The surface that this nanobody covers on its target, a bacterial ArsC family transcriptional regulator, is a stretch of helices and connecting loops where charged, polar and hydrophobic side chains lie close together.

Target sequence: MKLYHYPKCSTCKQAIKFLRERGADAQLINIVEQTPSAQELEQMLAIYNGNIKKLFNTSGIQYRELAIKDRLPALSTQQAIELLVNNGMLIKRPFLLLGGNSQVKGAVGFKPEEWSELLV

Starting nanobody, 116 residues: QVQLQESGGGLVQAGGSLRLSCAASGNISSFDYMGWYRQAPGKEREFVAGISGSRTSYADSVKGRFTISRDNAKNTVYLQMNSLKPEDTAVYYCAAAILSRGELYWGQGTQVTVSS

Modelled complex:
């Protein structure tokens, strides 16, 4: 189980507390220091049925400063994934991946009810 | 080093047209994205139009009036601005991105003034 997080993000802190309270053992990765790989971003994109905007931190300062809202319609899916790989602050966090070889599960953003279902 | 230079700004009456050009010092095919942005006095810089490969996008305020295009042979991107309004008055900036980089490259800007 991998959790990409940003240490100063309050929702990330809530997610870490939620996992700890439930005995979930997650590898904590600072999303700015090490972004999800292109493969991990593709897995998350598939979980969200190809909705690439769901993977973006749309409320973030970098989302505004890099003009992502206005650029994204002109980008291919592959270009958008490359942008996320190179700019960890653009990625929606917390970013949770779990599951085995047969099925990868995960979510972006902390929602306790949704995350309770993922941990079953 | 990437250098972008805008040209084609000026004073035009409302309802008029202008064509902006942005010349790049490097090969523009190395940019995965080129765009036009504008900044009116006292406002934040805002997106106007963008091009990536054959895909184009526009701010709602300019759709149907402005057209972005690129000419790889001339190493230039253009913004055709039609049906200009006083609200279009701003400094217009060319921007470019290489996806391996976490920032946009910016030109120096060209003034567009639309008189009523």
């Amino acid at each position: 189980m991998k959790l990409y997080h940003y240490p100063k993000c309050s929702t990330c802190k809530q997610a870490i507390k939620f996992l700890r309270e439930r005995g979930a053992d997650a590898q904590l990765i600072n999303i700015v220091e090490q972004t999800p790989s292109a493969q991990e971003l593709e897995q998350m994109l598939a979980i969200y049925n190809g909705n690439i905007k769901k993977l973006f931190n749309t409320s973030g300062i970098q989302y505004r400063e890099l003009a992502i809202k206005d650029r994204l319609p002109a980008l291919s899916t592959q270009q958008a994934i490359e942008l996320l790989v190179n700019n960890g602050m653009l990625i929606k966090r917390p970013f949770l991946l779990l599951g085995g070889n047969s099925q990868v599960k995960g979510a972006v953003g902390f929602k306790p009810e949704e995350w309770s279902e993922l941990l079953v | 080093q990437v250098q972008l230079q805008e040209s084609g700004g000026g004073l035009v009456q409302a309802g008029g047209s202008l064509r902006l050009s942005c010349a790049a010092s490097g090969n523009i095919s190395s940019f995965d994205y080129m765009g036009w942005y504008r900044q009116a006095p006292g406002k934040e810089r805002e997106f106007v139009a963008g091009i990536s490969g054959s895909r184009t996008s526009y701010a709602d305020s300019v759709k149907g009036r402005f057209t972005i295009s690129r000419d790889n042979a001339k190493n230039t991107v253009y913004l055709q601005m039609n049906s200009l309004k006083p609200e279009d008055t701003a400094v217009y900036y060319c921007a470019a991105a290489i996806l391996s980089r976490g920032e946009l490259y910016w030109g120096q800007g060209t003034q567009v003034t639309v008189s009523s």

Every structure and binding effect described here was predicted by computation, not measured. Residues are numbered sequentially along each chain, not by an antibody scheme. All replacements were made in the nanobody, and each variant was compared with the baseline, the best design up to that point. The starting design could not be placed reliably on the target.

The first variant had tryptophan in place of Asp32 in CDR1 and leucine in place of Ser57 in CDR2, and the modelled interface deteriorated. Both replacements traded a small polar side chain for a hydrophobic one. Such groups can help when buried, but neither design had a dependable placement from which to judge burial.

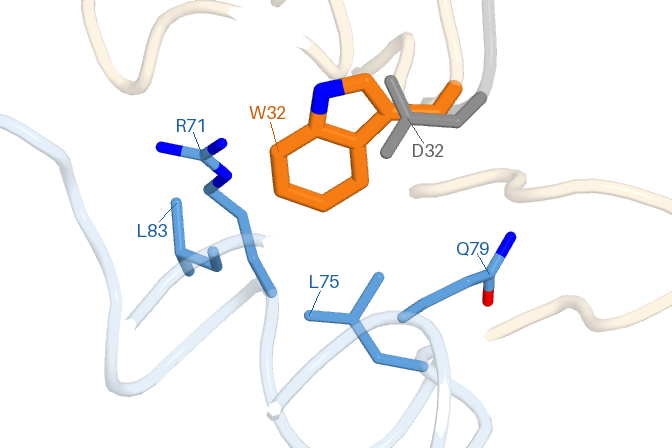
Tryptophan in place of Asp32, with the old side chain in gray, the new one in orange and target Arg71, Leu75, Gln79 and Leu83 in blue. Throughout, dashed lines are the polar contacts of just the one model drawn; the text counts only contacts that most of the models share.

Glutamate in place of Tyr33 in CDR1, with arginine in place of Ser52 and serine in place of Arg55 in CDR2, gave a predicted loss. These replacements rearranged charge across the two loops, but the nanobody's position remained uncertain, leaving no contacts to interpret.

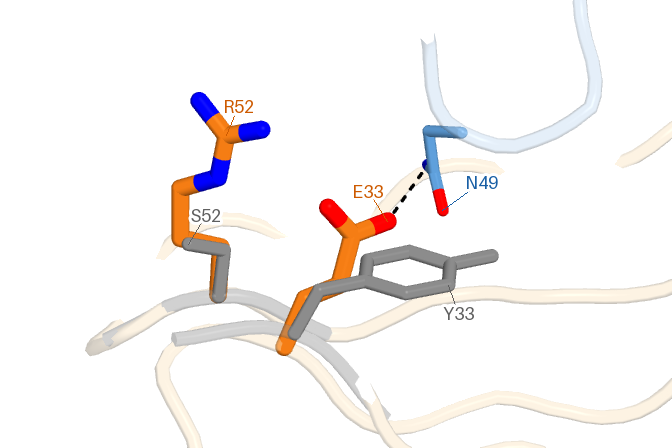
Glutamate in place of Tyr33 and arginine in place of Ser52, with target Asn49 and the old binder laid onto the new pose.

At the same positions, arginine in place of Tyr33, valine in place of Ser52 and glycine in place of Arg55 were predicted to diminish binding. Again no settled arrangement emerged, and the loss could not be assigned to any one replacement.

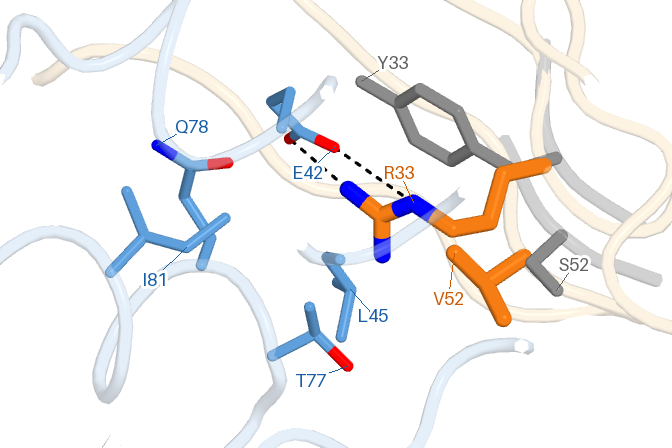
Arginine in place of Tyr33 and valine in place of Ser52, with target Glu42, Leu45, Thr77, Gln78 and Ile81 and the old binder laid onto the new pose.

Phenylalanine in place of Arg55 and isoleucine in place of Ser57, together with lysine in place of Leu99 in CDR3, produced a predicted loss. CDR2 became more hydrophobic and CDR3 more positive, but the complex stayed too uncertain to reveal a cause.

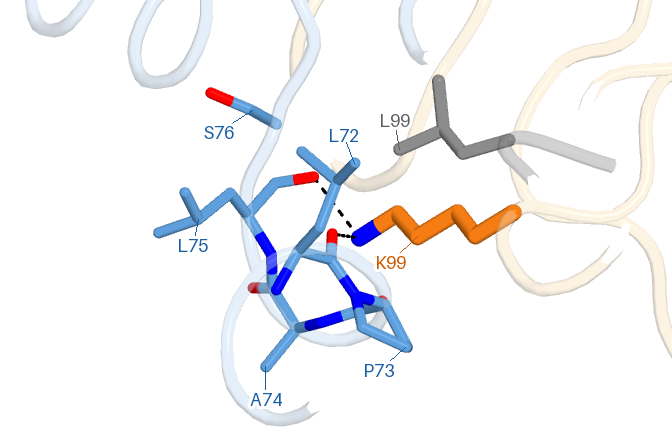
Lysine in place of Leu99, with target Leu72 through Ser76 and the old binder laid onto the new pose.

With asparagine in place of Gly53 in CDR2, the modelled interface improved, and this variant became the baseline. The nanobody now had a well-defined position, although Asn53 only grazed target Gln79. So faint a contact hardly explained the gain. Asparagine allows fewer backbone conformations than glycine, so it may have steadied the loop.

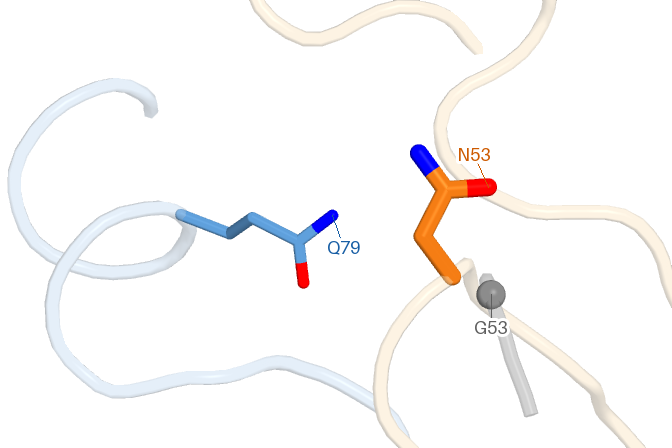
Asparagine in place of Gly53, with target Gln79.

Histidine in place of Leu99 was predicted to diminish binding. The leucine had rested against Gln79, Glu82 and Leu83 on a target helix, whereas histidine kept no consistent contact. A branched hydrocarbon probably suited the target's leucine and the carbon stems of its neighbours better than a flat, polar ring did.

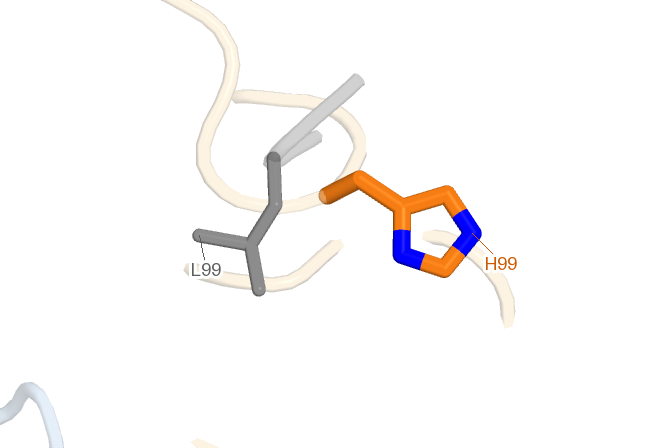
Histidine in place of Leu99, with the old binder laid onto the new pose and no target residue near enough to draw.

Phenylalanine in place of Tyr33, combined with serine in place of Gly50 in CDR2, brought a large predicted loss. Tyr33 had lain against target Arg71 and Gly50 had brushed target Ala74, but the variant could no longer be placed reliably. Either the missing tyrosine hydroxyl or crowding by the new serine could have been responsible.

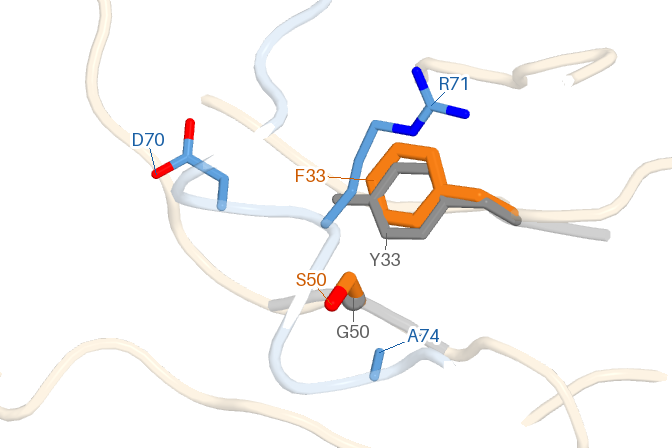
Phenylalanine in place of Tyr33 and serine in place of Gly50, laid onto the earlier pose, with target Asp70, Arg71 and Ala74.

Given arginine in place of Asp32 and threonine in place of Ser52, the modelled interface deteriorated sharply. Asp32 had lightly touched target Arg71, Leu75 and Gln79, and Ser52 had hydrogen-bonded to the backbone of target Ala74. The variant had no dependable placement. Positive charge near the target's arginine and an extra methyl group near its backbone were both plausible causes.

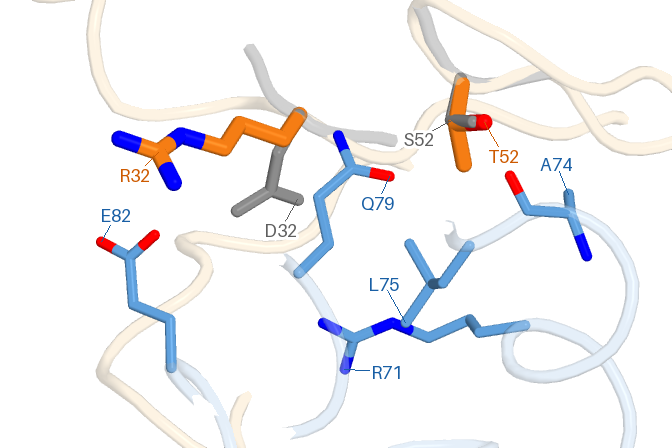
Threonine in place of Ser52 and arginine in place of Asp32, laid onto the earlier pose, with target Arg71, Ala74, Leu75, Gln79 and Glu82.

Glycine in place of Ser52, with proline in place of Gly102 in CDR3, was predicted to boost binding, and both were carried forward. Position 52 gave up its hydrogen bond and only skimmed target Ala74, while position 102 kept its light contact with target Leu66 and Asn87. These contacts did not account for the gain. Glycine may have relieved crowding, or proline may have stiffened CDR3.

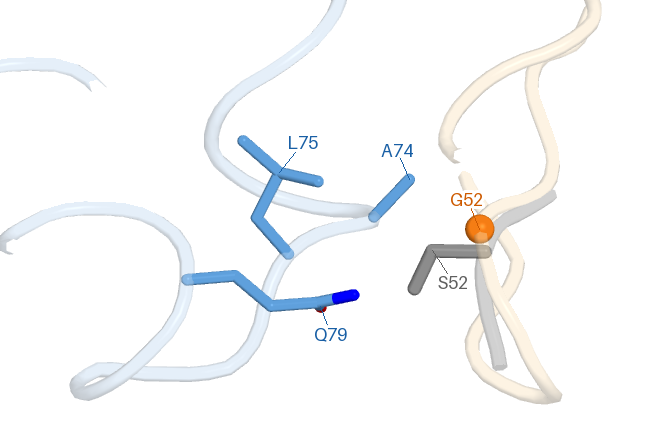
Glycine in place of Ser52, with target Ala74, Leu75 and Gln79.

Leucine in place of Ile51 in CDR2 gave a predicted loss. Both residues made only glancing contact with target Ala74, so the interface offered no explanation. The two isomers branch at different carbons, which may have mattered for the nanobody's internal packing.

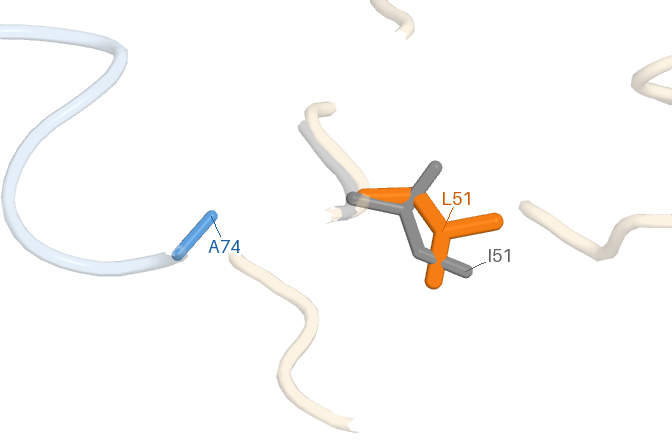
Leucine in place of Ile51, with target Ala74.

Methionine in place of Gly52 and lysine in place of Leu99 were predicted to diminish binding greatly. Gly52 had just reached target Ala74, and Leu99 had nestled against target Leu75, Gln79 and Glu82. Afterwards the nanobody's position became uncertain. Lysine might have paired with Glu82, but burying a charge is costly, and methionine may also have been too bulky for its site.

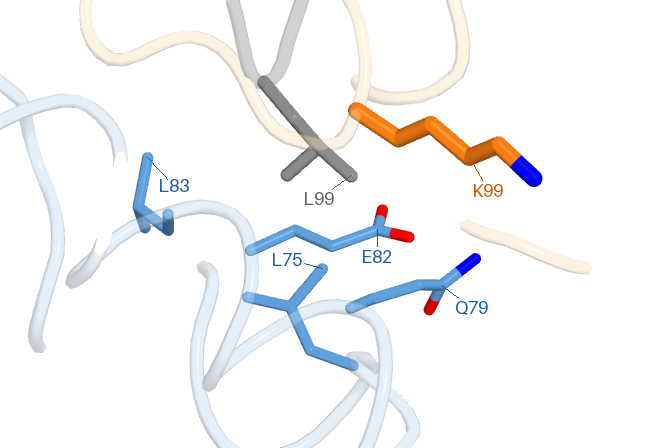
Lysine in place of Leu99, with target Leu75, Gln79, Glu82 and Leu83.

Tryptophan in place of Leu104 in CDR3 caused a large predicted loss. Leucine had sat against target Leu66, whereas tryptophan lay against target Ala67 and Arg71, and the nanobody's Leu99 gained contact with target Leu83. New contacts thus did not guarantee a better design. The large ring may have shifted the fit while sacrificing a well-matched pairing of leucines.

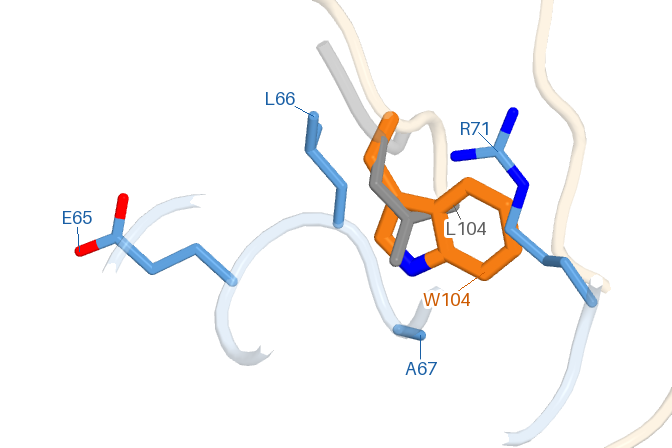
Tryptophan in place of Leu104, with target Glu65, Leu66, Ala67 and Arg71.

Tryptophan in place of Tyr33 yielded a predicted gain and entered the baseline. Tyrosine had pressed against target Arg71 and Ala74, and tryptophan retained close contact with the arginine. Its broader, electron-rich ring plausibly made a better partner for that long, positively charged side chain.

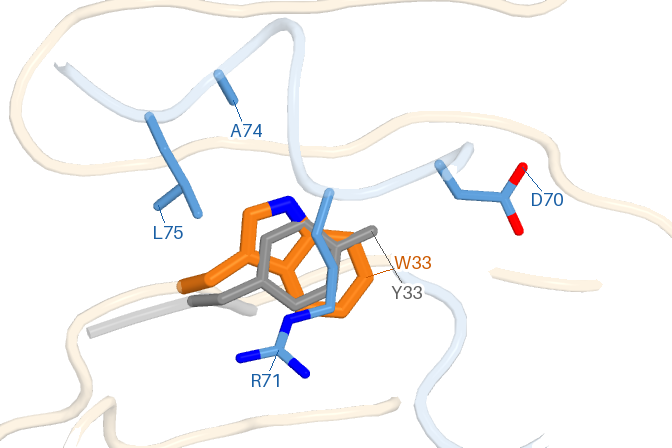
Tryptophan in place of Tyr33, with target Asp70, Arg71, Ala74 and Leu75.

Lysine in place of Arg101 in CDR3 left predicted binding essentially unchanged, and the baseline kept its arginine. Neither residue engaged the target consistently, and both carry a positive charge, which probably explained the indifference.

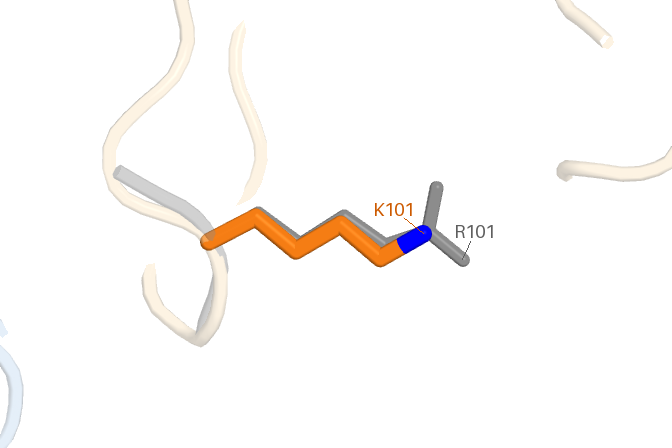
Lysine in place of Arg101, with no target residue near enough to draw.

With asparagine in place of Ser57, lysine in place of Arg101 and phenylalanine in place of Glu103 in CDR3, the modelled interface improved, and all three were kept. Ser57 had only brushed target Asp70, Pro73 and Ala74, but Asn57 hydrogen-bonded to the Asp70 backbone and lay against Pro73. Lys101 had no lasting contact, and Phe103, like the glutamate, grazed target Leu66. The nanobody's Leu104 also gained contact with target Arg71. Asparagine's longer polar reach was an attractive explanation, although no variant isolated it.

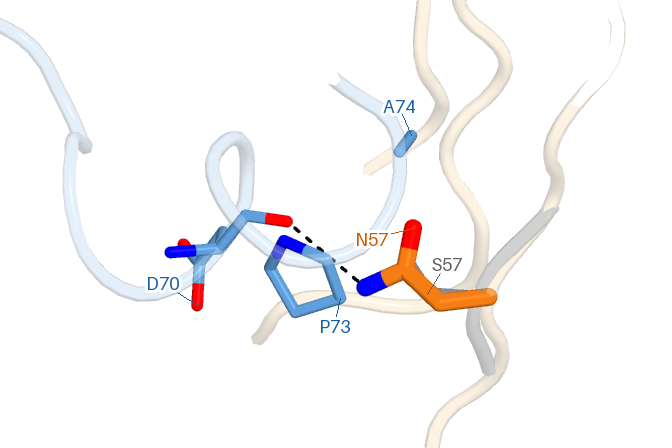
Asparagine in place of Ser57, with target Asp70, Pro73 and Ala74.

Leucine in place of Asn57 and valine in place of Pro102 led to a large predicted loss. Leucine still met target Pro73, but the hydrogen bond to the Asp70 backbone was gone. Valine settled against target Asn87, which proline had only skimmed along with Leu66, and the nanobody's Trp33 lost a contact it had by then made with target Leu75. The missing hydrogen bond, a looser CDR3 or both may have been the cause.

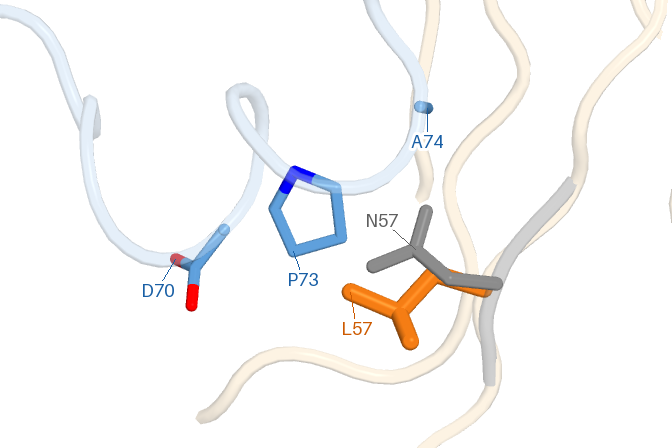
Leucine in place of Asn57, with target Asp70, Pro73 and Ala74.

The best design overall carried Trp33, Gly52, Asn53, Asn57, Lys101, Pro102 and Phe103. It showed a large predicted gain over the start, and its interface was modelled with confidence.

Final nanobody: QVQLQESGGGLVQAGGSLRLSCAASGNISSFDWMGWYRQAPGKEREFVAGIGNSRTNYADSVKGRFTISRDNAKNTVYLQMNSLKPEDTAVYYCAAAILSKPFLYWGQGTQVTVSS

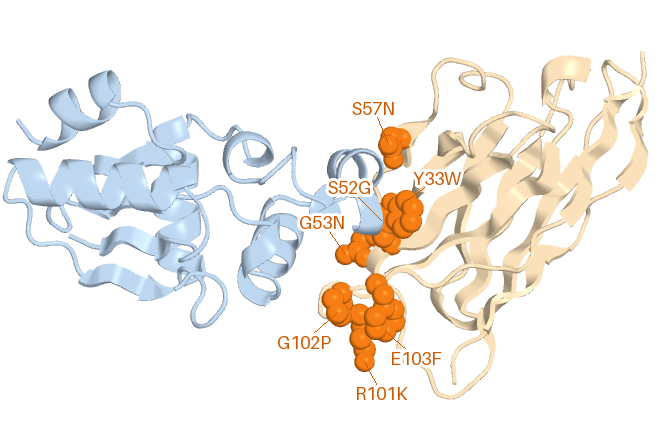
The whole final complex, with the target in pale blue, the binder in pale orange and the side chains that differ from the start as orange spheres.

Against this target, the predictions favored a broad aromatic ring at nanobody position 33, where tryptophan covered target Arg71 and Leu75, and two leucines in CDR3: Leu99 against target Gln79, Glu82 and Leu83, and Leu104 against target Leu66 and Arg71. In the favored CDR2, polar residues reached the target's backbone, with Arg55 hydrogen-bonding to Leu75 while lying on Ala74, and Asn57 hydrogen-bonding to Asp70 while lying on Pro73. The framework aromatics Tyr37 and Phe47, which were never varied, both met target Asp70, the tyrosine adding a hydrogen bond. Asn53 and the pairing of Gly52 with Pro102 were also favored, perhaps for loop shape, while position 101 accepted either arginine or lysine.

The predictions argued against histidine at nanobody position 99, leucine at 51 and especially tryptophan at 104. Lysine at 99, side chains larger than serine at 52 and hydrophobic residues at 57 also accompanied predicted losses, though always alongside other replacements, so the case for avoiding them was less certain.